Mutating a nanobody against an addiction module toxin

The target is a bacterial addiction module toxin, or possibly one domain of it.

Target sequence: MLTIKYTKQFKKSLKKMTRQGKDLNKLFEIVSLLKSKHAIPKKNRDHALQGRYRGTIGVRELHIEPDWLLVYQIIDDELVLILVDTGSHSDLF

Starting nanobody, numbered sequentially rather than by an antibody scheme: QLQLVESGGGLVQAGGSMRLSCAASRNTDDLRMGWHRQAPGKQRELVAKILLVTEEYADSVKGRFTISRDNTKNTVYLQMNSLKVEDTAVYYCAAETSPRGVDYWGQGTQVTVSS

Computed backbone of the complex, before any changes:
Amino acid sequence: MLTIKYTKQFKKSLKKMTRQGKDLNKLFEIVSLLKSKHAIPKKNRDHALQGRYRGTIGVRELHIEPDWLLVYQIIDDELVLILVDTGSHSDLF
Amino acid sequence: QLQLVESGGGLVQAGGSMRLSCAASRNTDDLRMGWHRQAPGKQRELVAKILLVTEEYADSVKGRFTISRDNTKNTVYLQMNSLKVEDTAVYYCAAETSPRGVDYWGQGTQVTVSS
Repeated sequence: MLTIKYTKQFKKSLKKMTRQGKDLNKLFEIVSLLKSKHAIPKKNRDHALQGRYRGTIGVRELHIEPDWLLVYQIIDDELVLILVDTGSHSDLF
Repeated sequence: QLQLVESGGGLVQAGGSMRLSCAASRNTDDLRMGWHRQAPGKQRELVAKILLVTEEYADSVKGRFTISRDNTKNTVYLQMNSLKVEDTAVYYCAAETSPRGVDYWGQGTQVTVSS
């Protein structure tokens, strides 16, 4: 089981998604799978980002909904799941 | 398996404050943690819950109660201010491992608010 950490940006972005009426249950399910290192369903299109994301390598993204993304990082040797940011594609890229 | 143990209940005068604690047997940082209460002769009702950084409260306690967590201590808190006689109940800590509902309950702690 990984330990979850959040960036300051993730906290701000999640509050924005909540104000927009996004269904937090979908995020709840995805985070549970990530923490337990279970397979992510194909519909969520989980994949590694190439190169750097905001200066960091080894970052991944998945789709909670078609235009609601989660950007995250797993640091295996520290057993940490970092929730980096969330939002629409235009918010994040 | 997860065990939840509540503490901090007791007798308090109306208008007073009290803080409840819920100690968990393991890390709960990915769980939806919450407080429910059950008054005599009534059904158990949601008081507050927290998932990640998002808090939700029953209308009857908004502005008076605050849920918080300290993941380094595996503990969730309920700060109760401006207590009313109507807040008298057994308060239960709850944990949801998924959106399907509460999977784990504590044994409860009594809160009695006297006028």

All structures and outcomes here are computed predictions, and none has been checked by experiment.

Trial 1 combines D30N, R32L and P99A. In the binder's CDR1, Asp30 forms a salt bridge with target Lys35, while Arg32 hydrogen-bonds to target Asn25 and touches Phe28. In CDR3, Pro99 rests on target Asn25, Phe28 and Glu29. How does the variant compare with the start, the first incumbent?

Result: Predicted binding is greatly reduced, and the binder cannot be placed reliably. Losing the salt bridge may contribute, but the mutations' effects cannot be separated.

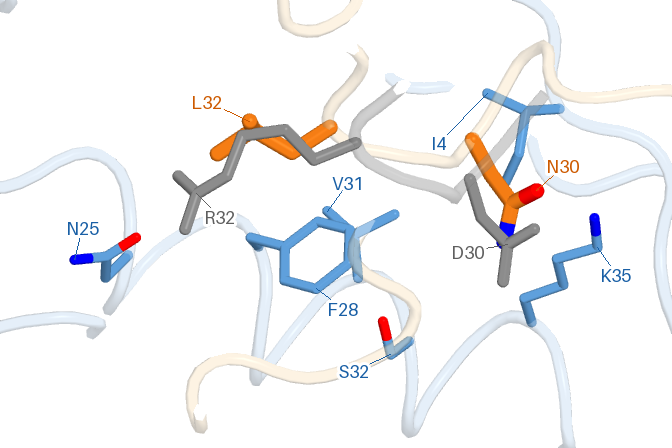
D30N and R32L near target Asn25, Phe28 and Lys35, with old side chains gray, new ones orange and target residues blue. In every panel, a dashed line is a polar contact in that particular model; the text follows the consensus of the predictions, so the two can differ.

Trial 2 makes D30Y, L51V and S98M. Binder Asp30 pairs with target Lys35, Leu51 in CDR2 lies against target Phe28, and Ser98 in CDR3 grazes the same ring. What follows?

Result: The variant scores far below the incumbent, with no dependable model of the complex. Removing the acid or shortening the hydrophobic residue at 51 could be responsible.

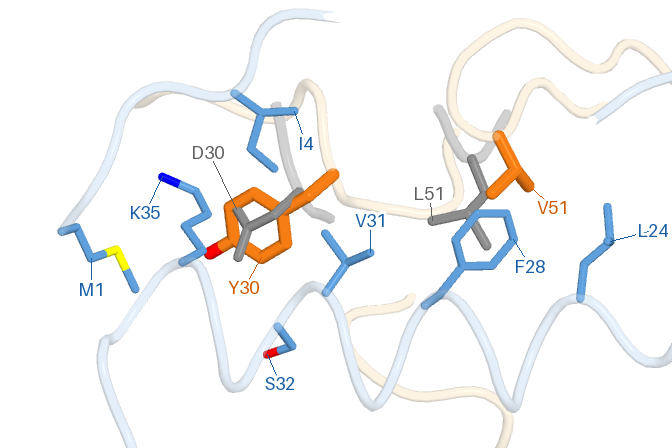
D30Y and L51V with target Ile4, Phe28, Val31 and Lys35.

Trial 3 is D29L in CDR1. Binder Asp29 touches target Ile4, hydrogen-bonds to its backbone and forms a salt bridge with target Lys35. What does leucine do here?

Result: Predicted binding is essentially unchanged, and the incumbent stays. Leu29 meets target Tyr6, while binder Leu52 trades target Leu27 and Leu83 for Phe10. Binder Asp30 gains contact with target Ile4 and a backbone hydrogen bond to Lys35, perhaps covering for its lost neighbor.

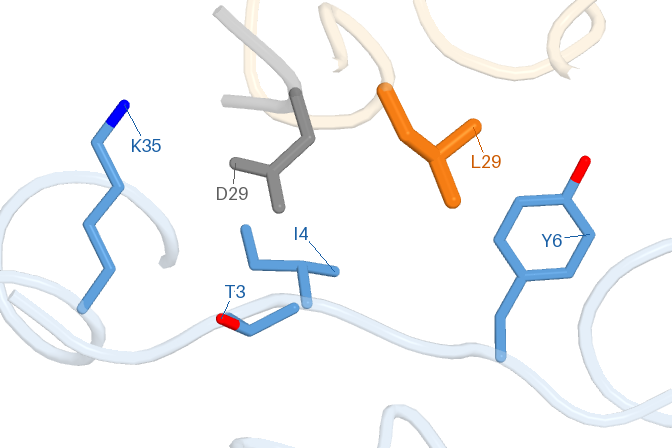
D29L with target Ile4, Tyr6 and Lys35.

Trial 4 joins R32Q, L51F and L52E. Binder Arg32 bonds to target Asn25 and, like binder Leu51, touches target Phe28. Leu52 in CDR2 sits against target Tyr6, Leu27 and Leu83. How does the set fare?

Result: It is far inferior by the score, and its placement is uncertain. Putting a charge into Leu52's hydrophobic surroundings is a plausible cause, though not an isolated one.

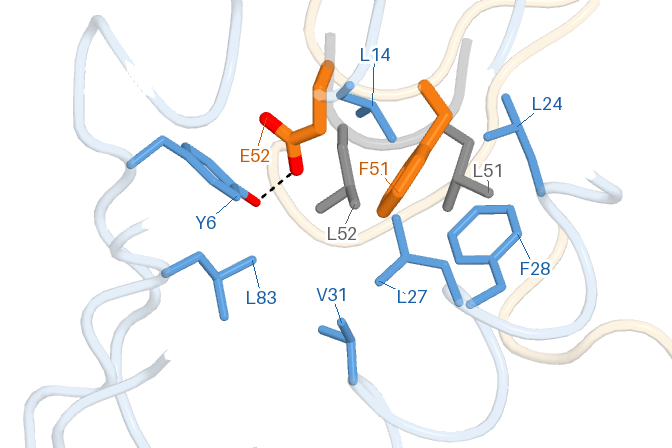
L52E and L51F with target Tyr6, Leu27, Phe28 and Leu83.

Trial 5 brings together D30E, R32L and L51F. Binder Asp30 pairs with target Lys35, Arg32 bonds to target Asn25, and both Arg32 and Leu51 touch target Phe28. What is the effect?

Result: Predicted binding is improved, and all three mutations enter the incumbent. Glu30 keeps the salt bridge and reaches target Ile4 and its backbone, as binder Asp29 gives up those contacts. Leu32 stays on target Phe28, and Phe51 spreads across target Leu24, Leu27, Phe28 and Val31. Binder Lys49 now bonds to target Asn25, and binder Thr54 gains target Leu14 and Thr18. A longer acid and fuller coverage of the hydrophobic helix face probably help, but the credit belongs to the set. R32L and L51F both appeared in losing sets, which therefore said little about them individually.

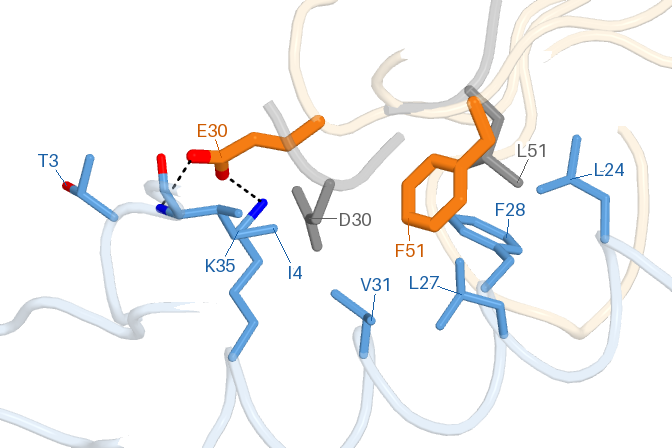
D30E and L51F with target Ile4, Leu24, Leu27, Phe28, Val31 and Lys35.

Trial 6 is T54N in CDR2. Binder Thr54 touches target Leu14 and Leu24 and hydrogen-bonds to Thr18. How does an amide compare?

Result: The mutation is expected to hurt. Asn54 keeps those partners and adds hydrogen bonds to the target backbone at Leu14 and Lys15, so the contacts do not explain the loss. Burying the amide may cost more than its bonds repay.

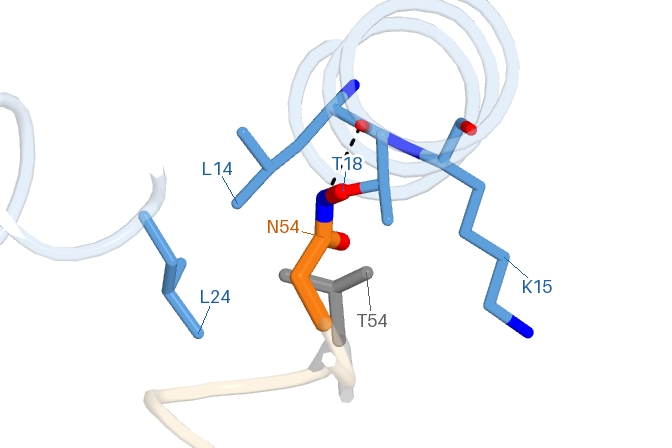
T54N with target Leu14, Lys15, Thr18 and Leu24.

Trial 7 pairs E55A in CDR2 with S98L in CDR3. Binder Glu55 only brushes target Lys15 and Thr18, as Ser98 does target Phe28. What happens at these edges?

Result: The modelled interface improves, and both mutations are kept. Neither new side chain makes much contact, but binder Pro99 gains packing against target Phe28 and Ser32. The benefit may be indirect, through how the loops settle.

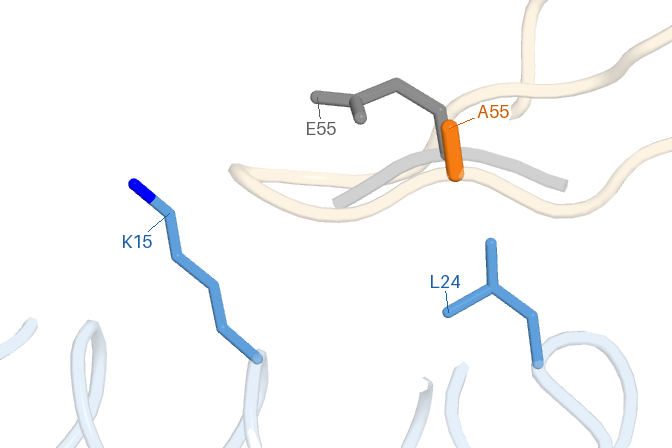
E55A with target Lys15 and Leu24.

Trial 8 is E56S in CDR2. Binder Glu56 touches target Leu24 and bonds to its backbone, close to the like charge of target Asp23. How does serine perform?

Result: It scores about level with the incumbent, which stays. Ser56 makes little contact. Binder Phe51 loses target Leu24, while binder Leu32 and Thr54 gain target Asn25 and Lys15, respectively. Relief from repulsion may offset the lost hydrogen bond.

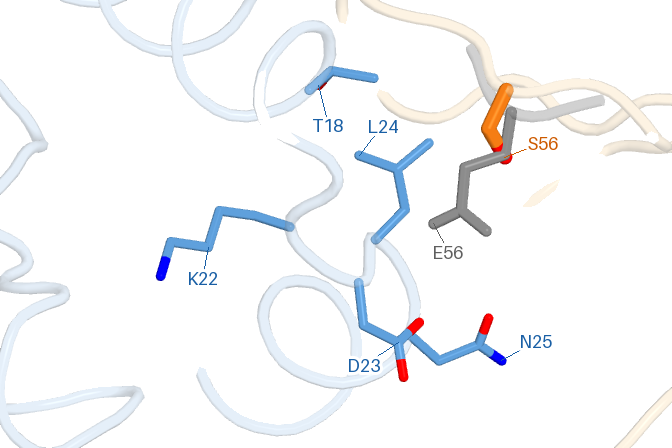
E56S with target Thr18, Asp23 and Leu24.

Trial 9 makes E56K and L98N. Binder Glu56 holds target Leu24 beside Asp23, and binder Leu98 skims target Phe28. What comes of reversing one's charge and making the other polar?

Result: Predicted binding is reduced. Lys56 bonds to the backbone of target Lys22, but leaves Leu24 and forms no salt bridge with Asp23. Asn98 remains peripheral. Either mutation could carry the cost.

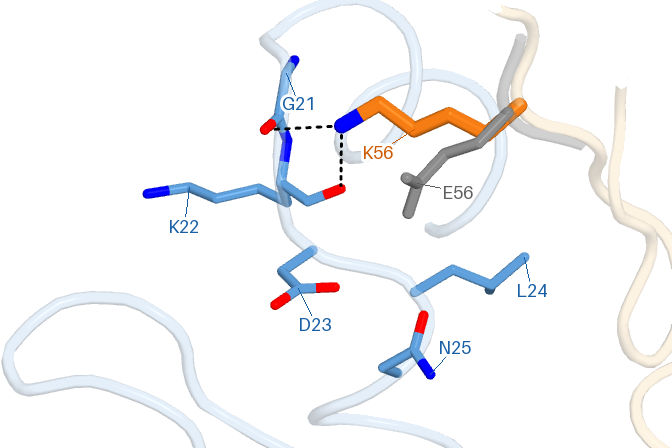
E56K with target Lys22, Asp23 and Leu24.

Trial 10 combines E30M and T54V. Binder Glu30 links target Lys35 and the Ile4 backbone, while binder Thr54 bonds to target Thr18 between Leu14 and Leu24. How do nonpolar replacements fare?

Result: They are expected to hurt greatly, and no reliable complex emerges. Neither side chain can supply its predecessor's polar bonds, which may explain the drop.

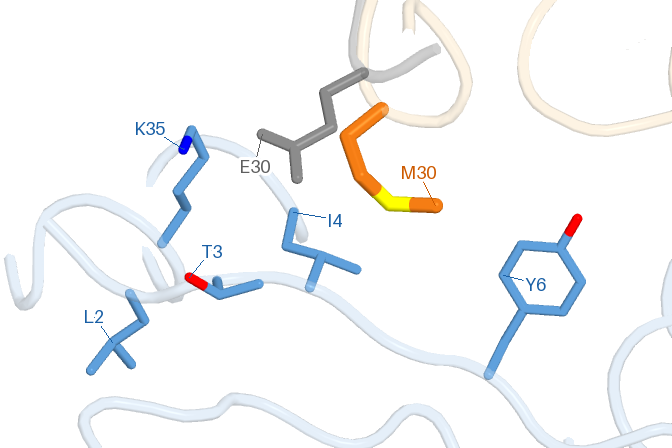
E30M with target Ile4, Tyr6 and Lys35.

Trial 11 makes V53T and T54N in CDR2. Binder Val53 lies against target Tyr6 and Lys11, and binder Thr54 against target Leu14, Thr18 and Leu24. Where does this pair land?

Result: It scores far below the incumbent, although both residues keep their partners, so the contacts offer no explanation. T54N was already unfavorable alone, and a hydroxyl at 53 may add a cost for shedding water.

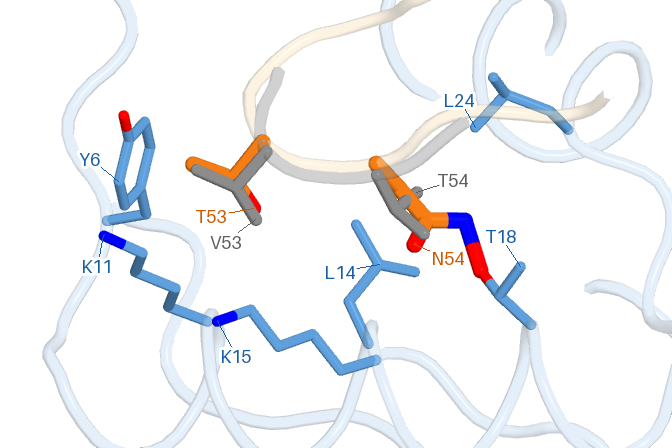
T54N and V53T with target Tyr6, Lys11, Leu14 and Thr18.

Trial 12 joins V53Y, T97I and P99K. Binder Val53 touches target Tyr6 and Lys11. In CDR3, Thr97 grazes target Phe28, and Pro99 rests on target Phe28, Glu29 and Ser32. What do larger residues do?

Result: Predicted binding is sharply reduced, with no trustworthy placement. Tyrosine may crowd its site, or losing proline may loosen CDR3.

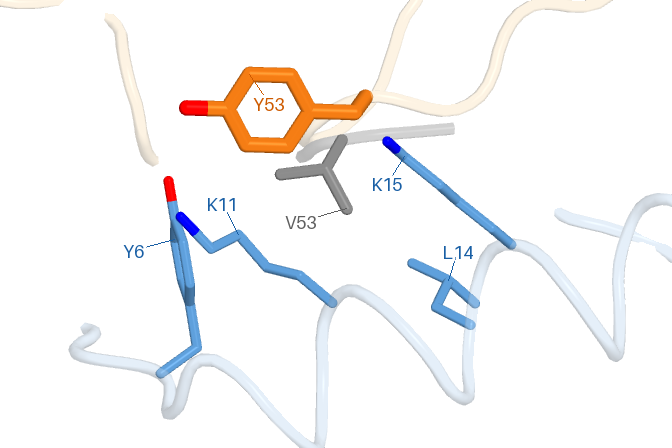
V53Y with target Tyr6, Lys11, Leu14 and Lys15.

Trial 13 is T54G. Binder Thr54 contacts target Leu14, Thr18 and Leu24, with a hydrogen bond to Thr18. What happens without the side chain?

Result: The variant is superior by the score and becomes the incumbent. Gly54 makes little contact, but binder Val53 gains target Leu14, and the backbone of binder Ala55 bonds to target Thr18. Binder Glu30 loses its packing against target Lys35 but keeps the salt bridge. Glycine's small size and flexibility probably let CDR2 fit the helix more closely.

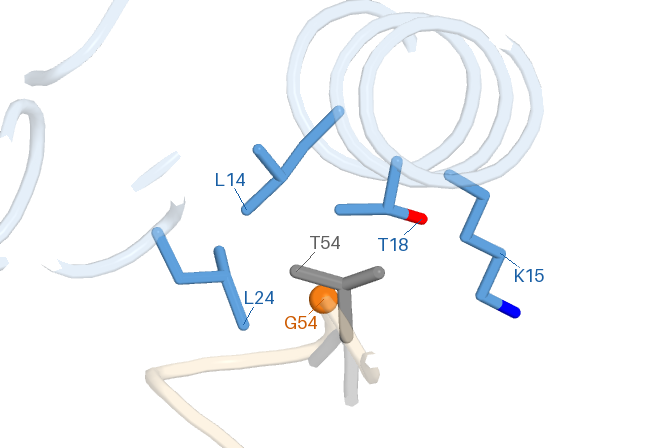
T54G with target Leu14, Lys15, Thr18 and Leu24.

Trial 14 is T97I alone. Binder Thr97 only skims target Phe28. What does a more hydrophobic residue bring?

Result: Predicted binding is about the same, and the incumbent stays. Ile97 still hardly reaches the ring, and binder Ala55 loses its bond to target Thr18. This suggests that T97I was not the main problem in trial 12.

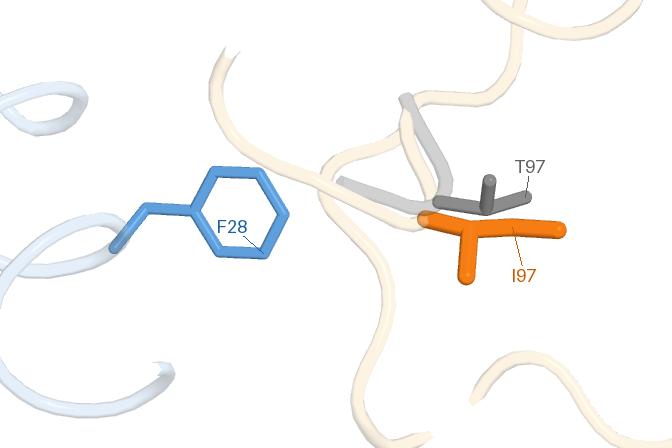
T97I with target Phe28.

Trial 15 pairs E30T with G54R. Binder Glu30 engages target Ile4 and Lys35, while binder Gly54 lightly touches target Leu14, Thr18 and Leu24. How does the pair score?

Result: It is far inferior to the incumbent, and its contacts cannot be modelled reliably. The lost acid and a bulky charge at 54 are both plausible causes.

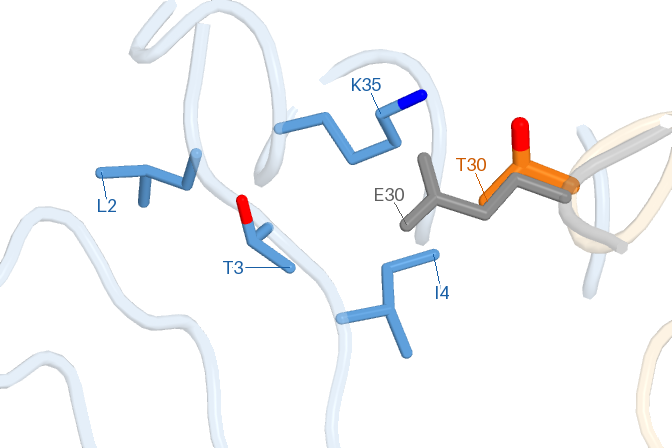
E30T, laid onto the earlier design's pose, with target Ile4 and Lys35.

Trial 16 pairs E30T with G54M, again replacing the binder's acid at target Ile4 and Lys35 and its glycine near target Leu14, Thr18 and Leu24. How does this compare with the incumbent?

Result: The modelled interface deteriorates. Thr30 touches target Ile4 and hydrogen-bonds to Lys35, without a salt bridge. Met54 contacts target Leu14, Thr18, Lys22, Leu24 and Trp68, and binder Leu32 gains target Leu24, but binder Ala55 loses its backbone bond. The added packing apparently fails to repay the lost polar bonds. The smaller drop than in trial 15 suggests that 54 tolerates methionine better than arginine.

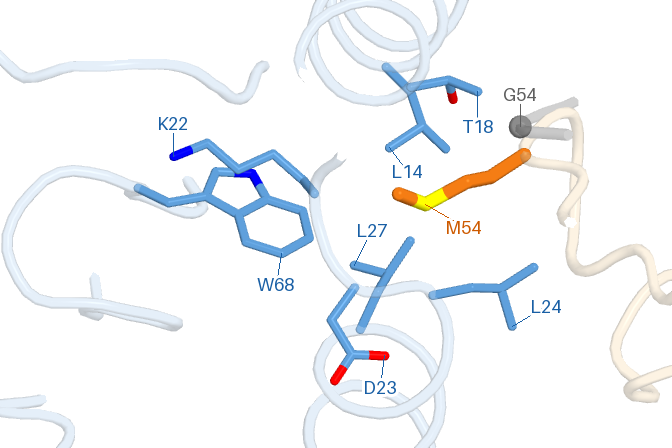
G54M with target Leu14, Thr18, Lys22, Leu24 and Trp68.

The best design comes from trial 13. It carries D30E, R32L, L51F, T54G, E55A and S98L, scores far above the start, and has a confidently predicted interface.

Final sequence: QLQLVESGGGLVQAGGSMRLSCAASRNTDELLMGWHRQAPGKQRELVAKIFLVGAEYADSVKGRFTISRDNTKNTVYLQMNSLKVEDTAVYYCAAETLPRGVDYWGQGTQVTVSS

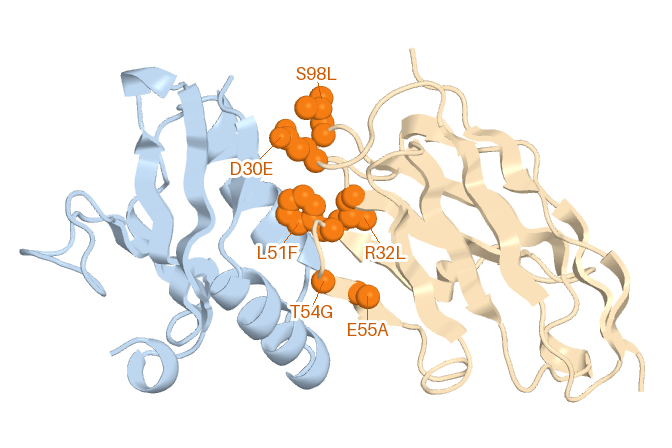
The final complex, with the target pale blue, the binder pale orange and side chains that differ from the start as orange spheres.

The predictions favor a binder that covers the target's hydrophobic helix face. Binder Phe51 spans target Leu24, Leu27, Phe28 and Val31, while binder Leu32, Glu96 and Pro99 gather around target Phe28. Nonpolar Leu52 and Val53 in the binder extend the patch toward target Tyr6, Phe10 and Leu14. Polar anchors come from binder Glu30, which reaches target Lys35 and the Ile4 backbone, and binder Lys49, which bonds to target Asn25. Glycine is favored at binder position 54, where the neighboring backbone bonds to target Thr18, and Ala55 and Leu98 are favored as a pair.

Binder positions 29, 56 and 97 each tolerate the single mutation tried. The predictions disfavor asparagine at 54 and, on the evidence of combined mutations only, removing the acid at 30, placing charge at 52 or 54, or making 53 polar or bulky. Extra contacts at 54 do not by themselves improve predicted binding, which seems to depend more on how the whole loop fits.